The target was an acyl carrier protein from an unclassified Candidatus Omnitrophota organism.

Target sequence, possibly a single domain: MTPNSALAVRESSKIKSDVRKLVAQIAKMDAGKVRESASIRDDLGIDSLAAMEILASIEKRLGIVIDEAKAFDVVTVEDLLDLVTQCLKKKKRL

Starting nanobody, numbered sequentially along the chain: QVQLVESGGGLVQVGGSLRLSCVVSGSIKRLGAMGWYRQAPGKRREMVADITSSGSTYYAGSVKGRFTISRDNAKKTSYLQMNNVKPEDTGVYYCRLIRREDYWGQGTQVTVSS

Backbone model:
């Protein structure tokens, strides 16, 4: 097992980039516009149905389960990325 | 209860600099992302810059390289440093606290004159 701090940071950055691209894909926008500070609902115009689709796609692609209660607290893209990263760390421990 | 107060606006010459401040007051558990928007007469309000809780920054293409957003979480403050200003930078600048319920300041006027 390889992770040191620098490698773990690079892997986290790749995952965050992949999630941002997925959000852009489902929201039908340029990936460059999916900034981490953006409100998923208010800035990106992602409604509840699209948000659920994004969560399901993330779960499928990354093989994780996202706690619905924690998903409720997501406001920005950064919040989503942090939650996904948290879920991936939990999965690797299991 | 939560209020955002902008300051630092005013008249500035083309090519000059101006620093805007936004102080968040009131009881709030987590600040979240903060941003600066502007609205010129007859135009829609547009994003200028924003900054995540962790400090990552994003800029509109029209201000990239000239403006800098920063934050001081201890002071509950965001700053917009405006350098090399242009006439198209004229407008009312609003700070935003990005939460489930957005909070906005009342705005501060920036006027760039030649």
């Amino acid at each position: 097992m390889t992770p040191n701090s620098a490698l773990a940071v690079r892997e986290s950055s790749k995952i965050k980039s992949d999630v941002r691209k997925l959000v852009a894909q489902i929201a039908k926008m340029d990936a460059g516009k999916v900034r981490e500070s953006a409100s998923i609902r208010d800035d990106l115009g992602i409604d509840s149905l699209a948000a659920m689709e994004i969560l399901a796609s993330i779960e499928k692609r990354l093989g994780i389960v996202i706690d619905e209660a924690k998903a409720f607290d997501v406001v920005t893209v950064e919040d989503l990325l942090d939650l996904v990263t948290q879920c991936l760390k939990k999965k690797k421990r299991l | 209860q939560v209020q955002l107060v902008e300051s630092g606006g005013g008249l500035v010459q083309v090519g000059g600099s101006l620093r805007l401040s936004c102080v968040v007051s009131g009881s709030i558990k987590r600040l979240g992302a903060m941003g600066w928007y502007r609205q010129a007469p007859g135009k829609r309000r547009e994003m200028v810059a924003d900054i995540t809780s962790s400090g990552s920054t994003y800029y509109a293409g029209s201000v990239k390289g000239r403006f800098t957003i920063s934050r001081d979480n201890a002071k509950k403050t965001s700053y917009l440093q405006m350098n090399n200003v242009k006439p198209e930078d004229t407008g009312v600048y609003y700070c935003r606290l990005i939460r489930r319920e957005d909070y906005w300041g009342q705005g501060t006027q920036v006027t760039v004159s030649s």

All structures and binding outcomes here were computed predictions, and none was measured.

The first mutant changed serine 54 to aspartate and tyrosine 58 to lysine, both in the nanobody's CDR2 loop. Ser54 had hydrogen-bonded to target Glu78, while Tyr58 had rested against target Arg35 and Glu36 and hydrogen-bonded to the Glu36 backbone. The mutant was expected to be a far weaker binder than the starting design, which remained the running best. No reliable complex emerged. Aspartate near Glu78 and lysine near Arg35 could each have met charge repulsion, but their effects could not be separated.

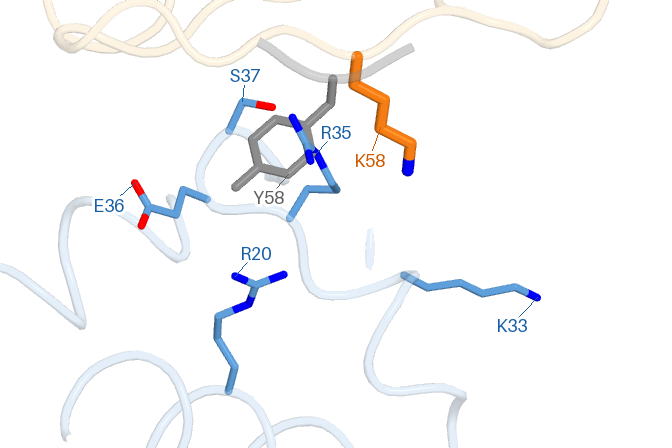
Tyrosine 58 to lysine near target Arg35, Glu36 and Ser37, with the old side chain in gray, the new one in orange and target residues in blue. Here and below, any dashes link polar atoms that lie close in one sampled model; some don't hold up in repeat predictions, and the text doesn't count them.

Tyrosine 58 to glutamine was tried alone, replacing the ring that lay against target Arg35 and Glu36. The modelled interaction got weaker, and the binder's placement became uncertain. Glutamine can form hydrogen bonds, but it probably could not stand in for a broad aromatic face against the arginine.

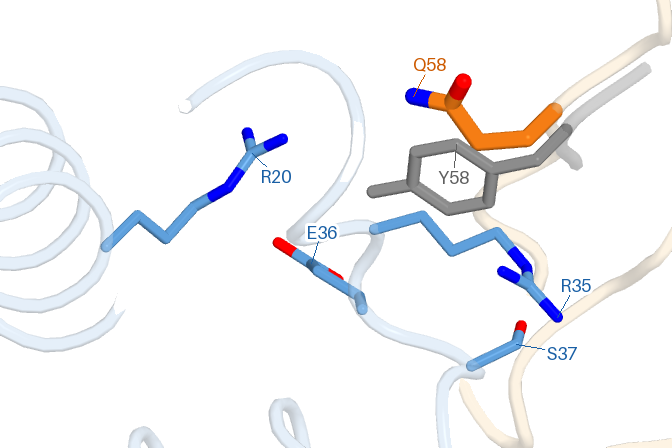
Tyrosine 58 to glutamine, with target Arg20, Arg35, Glu36 and Ser37.

Another mutant paired tyrosine 58 to phenylalanine with isoleucine 98 to leucine. Besides Tyr58's contacts with target Arg35 and Glu36, this involved CDR3, where Ile98 had leaned on target Ser39. It came out far behind in the prediction, with no dependable binding arrangement. Phenylalanine lacks the hydroxyl that probably bonded to the Glu36 backbone, and leucine branches differently from isoleucine, so either conservative mutation could have been responsible.

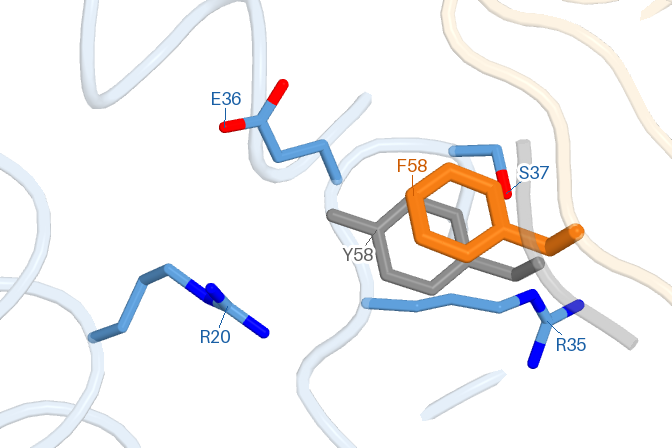
Tyrosine 58 to phenylalanine beside target Arg35, Glu36 and Ser37.

Arginine 100 to valine altered a CDR3 residue that had lain against target Phe72, hydrogen-bonded to its backbone, and used its own backbone to bond with target Arg41. The mutation was predicted to destabilize the complex, and the binder could not be placed with confidence. A short, nonpolar valine presumably lacked both the reach and the hydrogen-bond donors to engage Phe72.

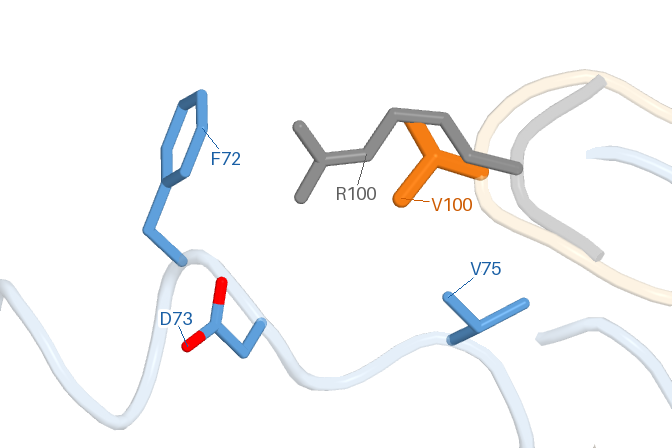
Arginine 100 to valine, with target Phe72, Asp73 and Val75.

Serine 54 to tyrosine put a large ring where the binder had hydrogen-bonded to target Glu78. This mutant scored about level with the running best and was not kept. Tyr54 lay against Glu78 instead of bonding to it, and binder Thr52 also lost its hydrogen bond to that glutamate. The added surface contact may have offset the lost bonds.

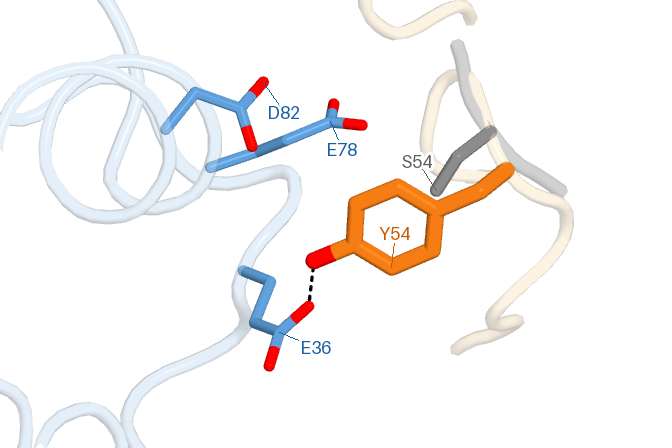
Serine 54 to tyrosine near target Glu36, Glu78 and Asp82.

Arginine 99 to glutamate reversed the charge of a CDR3 residue that had only grazed target Val75. The mutant was expected to be a stronger binder and became the running best. Glu99 made equally faint contact with Val75, and binder Ser53 lost its backbone hydrogen bond to target Glu78, so the contacts did not explain the gain. An indirect effect on the loop, where Arg99 had sat among other arginines, was one possibility.

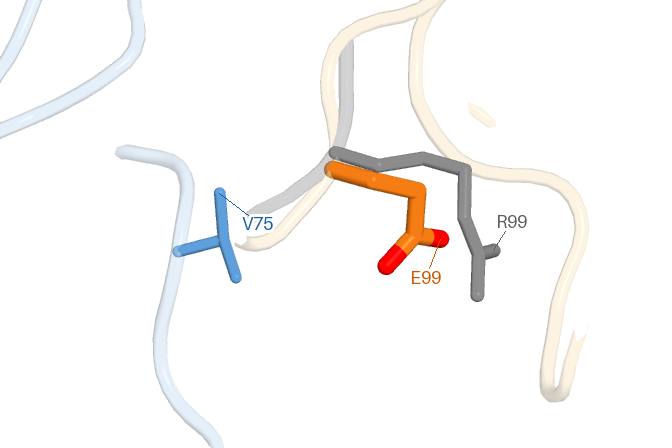
Arginine 99 to glutamate next to target Val75.

With Glu99 in place, arginine 100 to glycine removed a side chain entirely. In the running best, Arg100 had a salt bridge with target Asp73 as well as its contacts with Arg41 and Phe72. The modelled interaction got much weaker. The nanobody moved to a different pose, in which Gly100 merely brushed target Gln25 and Ile26. Together with the valine result, this suggested that the long arginine helped anchor CDR3, although glycine's flexibility may also have unsettled the loop.

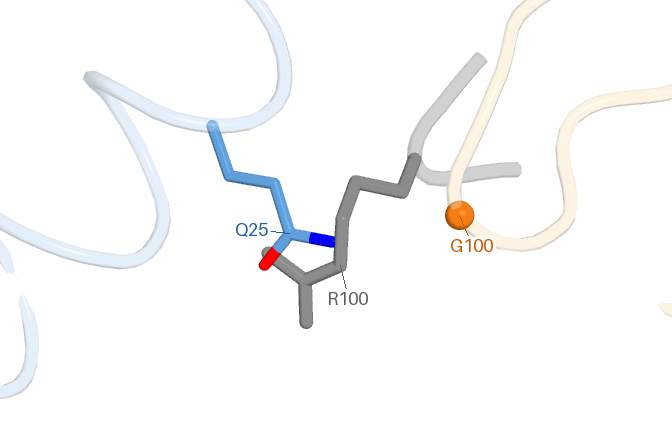
Arginine 100 to glycine near target Gln25, with the earlier binder superimposed on the mutant's pose.

Arginine 96 to histidine changed a CDR3 residue in mixed surroundings: it had formed a salt bridge with target Asp43 while sitting close to the positive target Arg35. The mutant scored far below the running best and gave no trustworthy pose. Histidine is shorter and mostly uncharged, so losing the bridge probably cost more than any relief from repulsion returned.

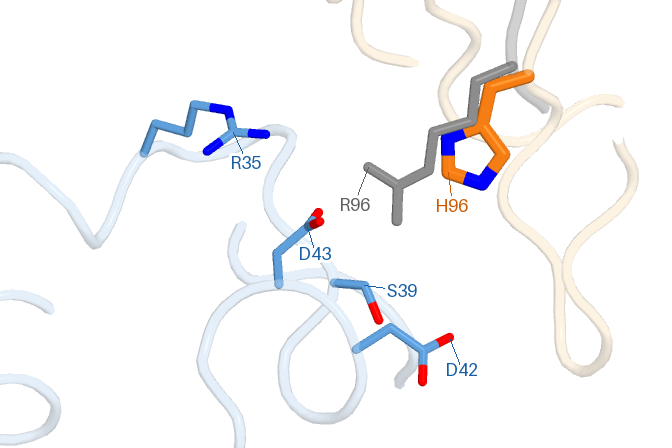
Arginine 96 to histidine among target Arg35, Ser39, Asp42 and Asp43.

In CDR1, arginine 30 to serine replaced the salt-bridge partner of target Asp79. This was predicted to destabilize the complex greatly, and no well-defined binding mode was found. A small neutral residue likely left this acidic part of the target without a nearby positive charge.

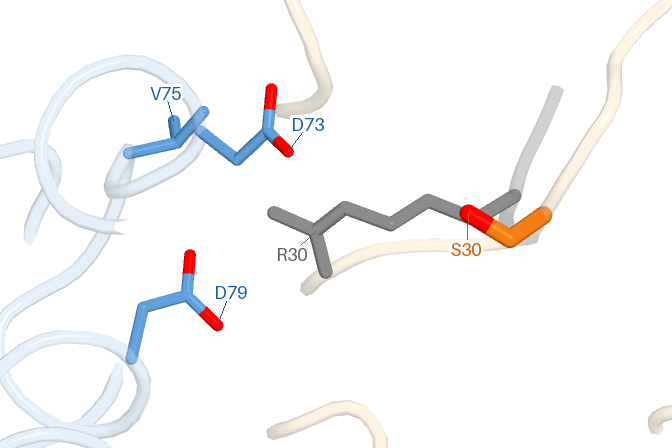
Arginine 30 to serine near target Asp73, Val75 and Asp79, with the mutant superimposed on the earlier design's pose.

Threonine 52 to serine trimmed a methyl group from CDR2. Thr52 had touched target Glu36, Ser37 and Glu78 and hydrogen-bonded to Glu78. The mutant came out ahead in the prediction and became the running best, now carrying Ser52 and Glu99. Ser52 kept the hydrogen bond and the contacts with Glu36 and Ser37, but no longer pressed against Glu78. The backbones of binder Ser53 and Ser54 gained hydrogen bonds to Glu78, and binder Ser56 gained one to Glu36. In exchange, the Ser53 side chain lost its bond to Glu78, and binder Met47 and Tyr58 drew away from target Arg35 and Ser37, respectively. The smaller residue may have let the loop settle more closely around Glu78.

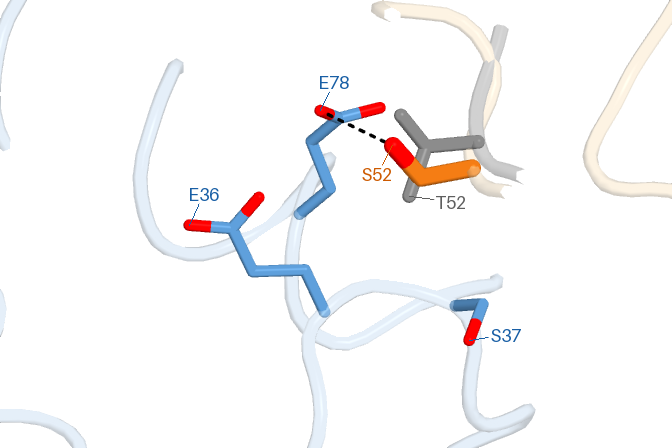
Threonine 52 to serine, with target Glu36, Ser37 and Glu78.

Serine 54 to histidine replaced a residue that now bonded to target Glu78 through both backbone and side chain. The modelled interaction was essentially unchanged, and the running best stood. His54 kept the backbone bond, rested against Glu78 and hydrogen-bonded to target Asp82. As with tyrosine, new contacts seemed to compensate for the lost serine hydroxyl without adding anything overall.

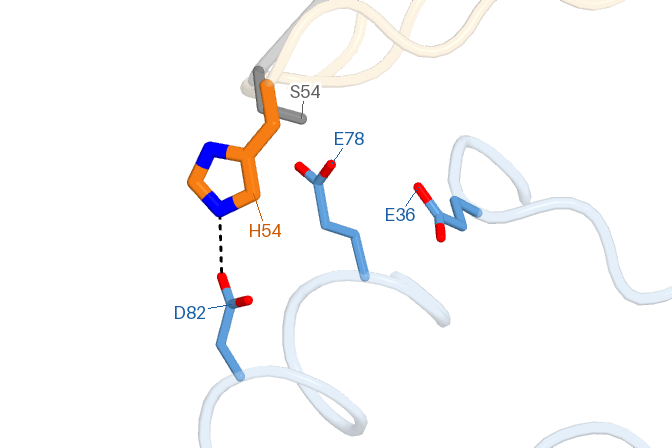
Serine 54 to histidine beside target Glu36, Glu78 and Asp82.

Serine 52 to glycine and serine 54 to valine were made together. Both binder serines had hydrogen-bonded to target Glu78, and Ser52 had also sat against Glu36 and Ser37. The mutant was expected to be a much weaker binder. Gly52 scarcely reached Ser37 and Glu78, and Val54 kept only its backbone bond, though binder Ser53 regained a side-chain bond to Glu78. Removing both hydroxyls probably left the glutamate poorly held, but neither mutation could be blamed individually.

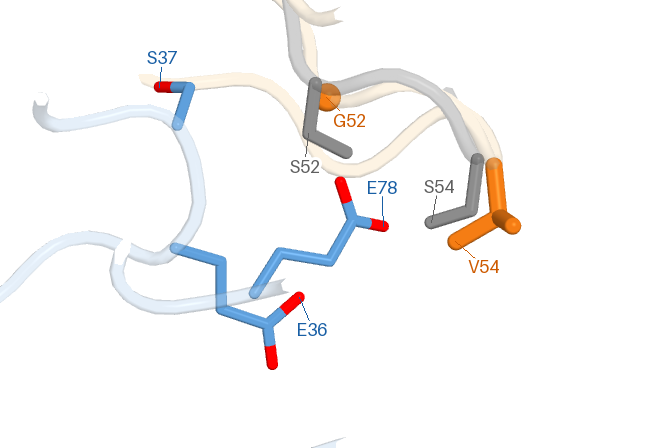
Serine 52 to glycine and serine 54 to valine, with target Glu36, Ser37 and Glu78.

Glutamate 99 to aspartate was combined with aspartate 102 to tryptophan in CDR3. Glu99 had lightly touched target Val75, and Asp102 had sat near the similarly charged target Asp42. The pair scored below the running best. Asp99 still only grazed Val75, while Trp102 lay against Asp42. Removing a like-charge pairing might have been expected to help, so the contacts offered no clear explanation, and the loss could have come from either mutation.

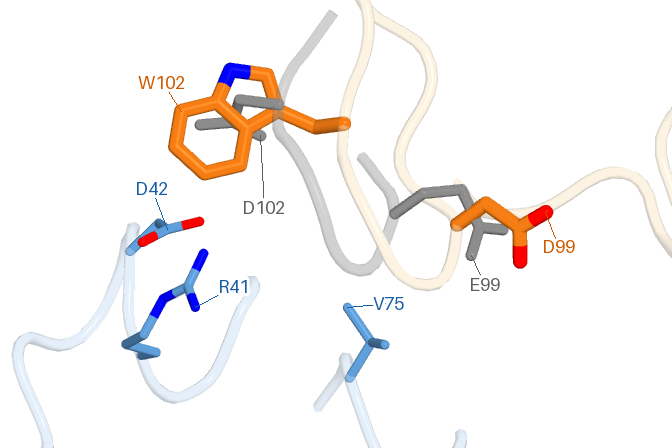
Aspartate 102 to tryptophan and glutamate 99 to aspartate, with target Arg41, Asp42 and Val75.

Arginine 30 to lysine offered a different basic side chain in place of the one bridged to target Asp79. It came out about even in the prediction, and arginine was retained. Lys30 made only marginal contact with Asp79, with no salt bridge. Set beside the serine result, this suggested that a long, positive residue in the vicinity mattered more than the bridge itself.

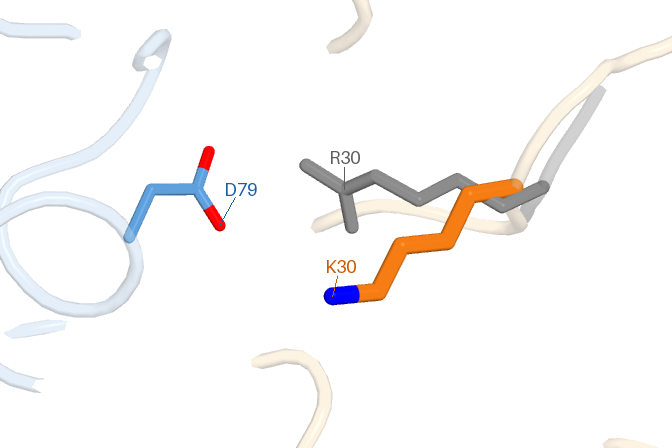
Arginine 30 to lysine near target Asp79.

Serine 53 to arginine in CDR2 came with isoleucine 98 to valine in CDR3. Ser53 had bonded to target Glu78 through its backbone, and Ile98 had rested on target Ser39. Together the mutations were predicted to stabilize the complex, and both entered the running best. Arg53 kept the backbone bond, lay along Glu78 and formed salt bridges with target Asp79 and Asp82. Val98 still touched Ser39, while binder Ser56 lost some contact with target Glu36. Matching arginine to this acidic helix was a plausible source of the gain, but neither mutation was tested alone.

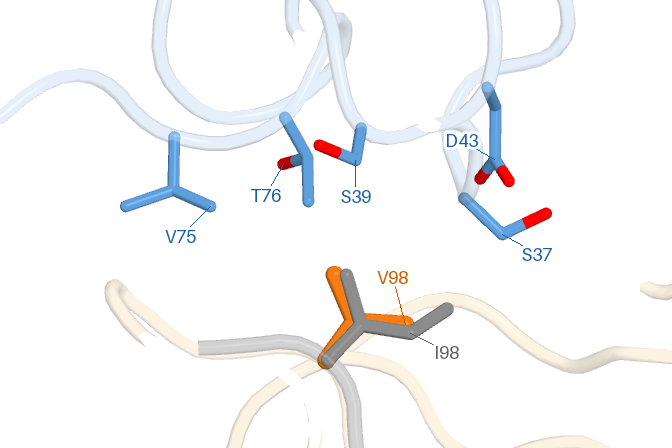
Isoleucine 98 to valine, with target Ser37, Ser39, Asp43, Val75 and Thr76.

Serine 52 to lysine introduced a long, positive side chain where the serine had touched target Glu36 and Ser37 and hydrogen-bonded to Glu78. The modelled interaction got weaker, and the mutation was dropped. Lys52 touched all of those residues and formed a salt bridge with Glu36, but the hydrogen bond to Glu78 disappeared, as did binder Ser56's bond to Glu36. The site seemed to suit a small hydroxyl better than a bulky charge.

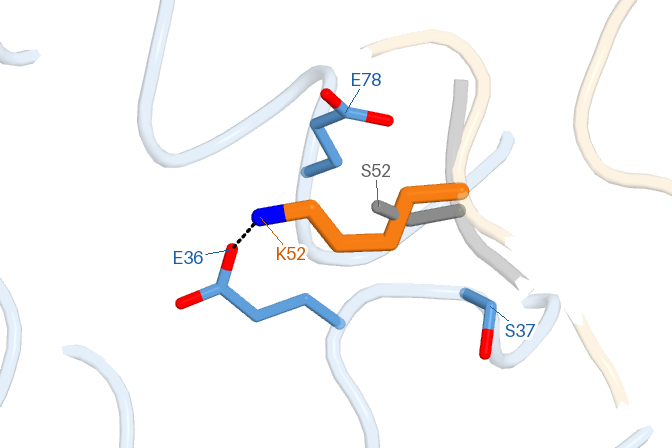
Serine 52 to lysine among target Glu36, Ser37 and Glu78.

The best design overall carried threonine 52 to serine, serine 53 to arginine, isoleucine 98 to valine and arginine 99 to glutamate. It was expected to be a far stronger binder than the starting nanobody, and its interface was predicted with confidence.

Final sequence: QVQLVESGGGLVQVGGSLRLSCVVSGSIKRLGAMGWYRQAPGKRREMVADISRSGSTYYAGSVKGRFTISRDNAKKTSYLQMNNVKPEDTGVYYCRLVEREDYWGQGTQVTVSS

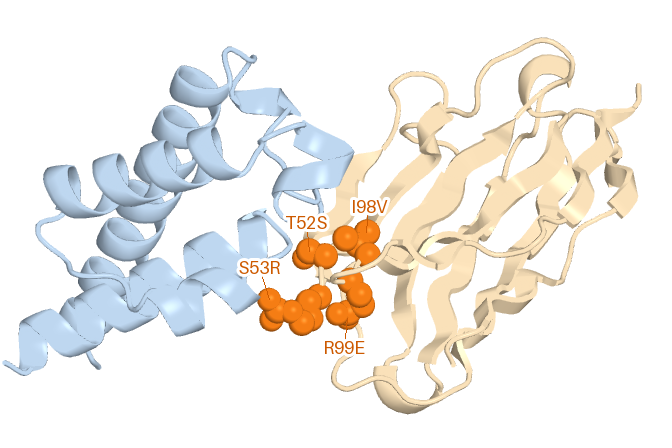
The whole final complex, with the target in pale blue, the binder in pale orange and the side chains that differ from the start as orange spheres.

For this target, the predictions favored positive side chains facing its aspartates: binder Arg96 at Asp43, arginine or lysine at position 30 near Asp79, and probably Arg53 at Asp79 and Asp82. They favored holding target Glu78 with CDR2 backbone bonds and a small hydroxyl at position 52, while position 54 accepted serine, tyrosine or histidine. Against the target's Arg35 to Ser37 loop, they favored keeping binder Tyr58; binder Ala33 and Asp50 also met this loop, the latter through a salt bridge to Arg35, but were never varied. In CDR3, they favored Arg100 against target Phe72 and glutamate over arginine at position 99, with valine or isoleucine at 98 resting on target Ser39.

The changes to avoid, by these predictions, were short or neutral replacements for the binder's arginines at 30, 96 and 100, loss of Tyr58, lysine at 52, and removal of the hydroxyls at 52 and 54 together. Charge matching alone was an unreliable guide, since mutants that added a salt bridge or removed a like-charge pairing could still come out behind.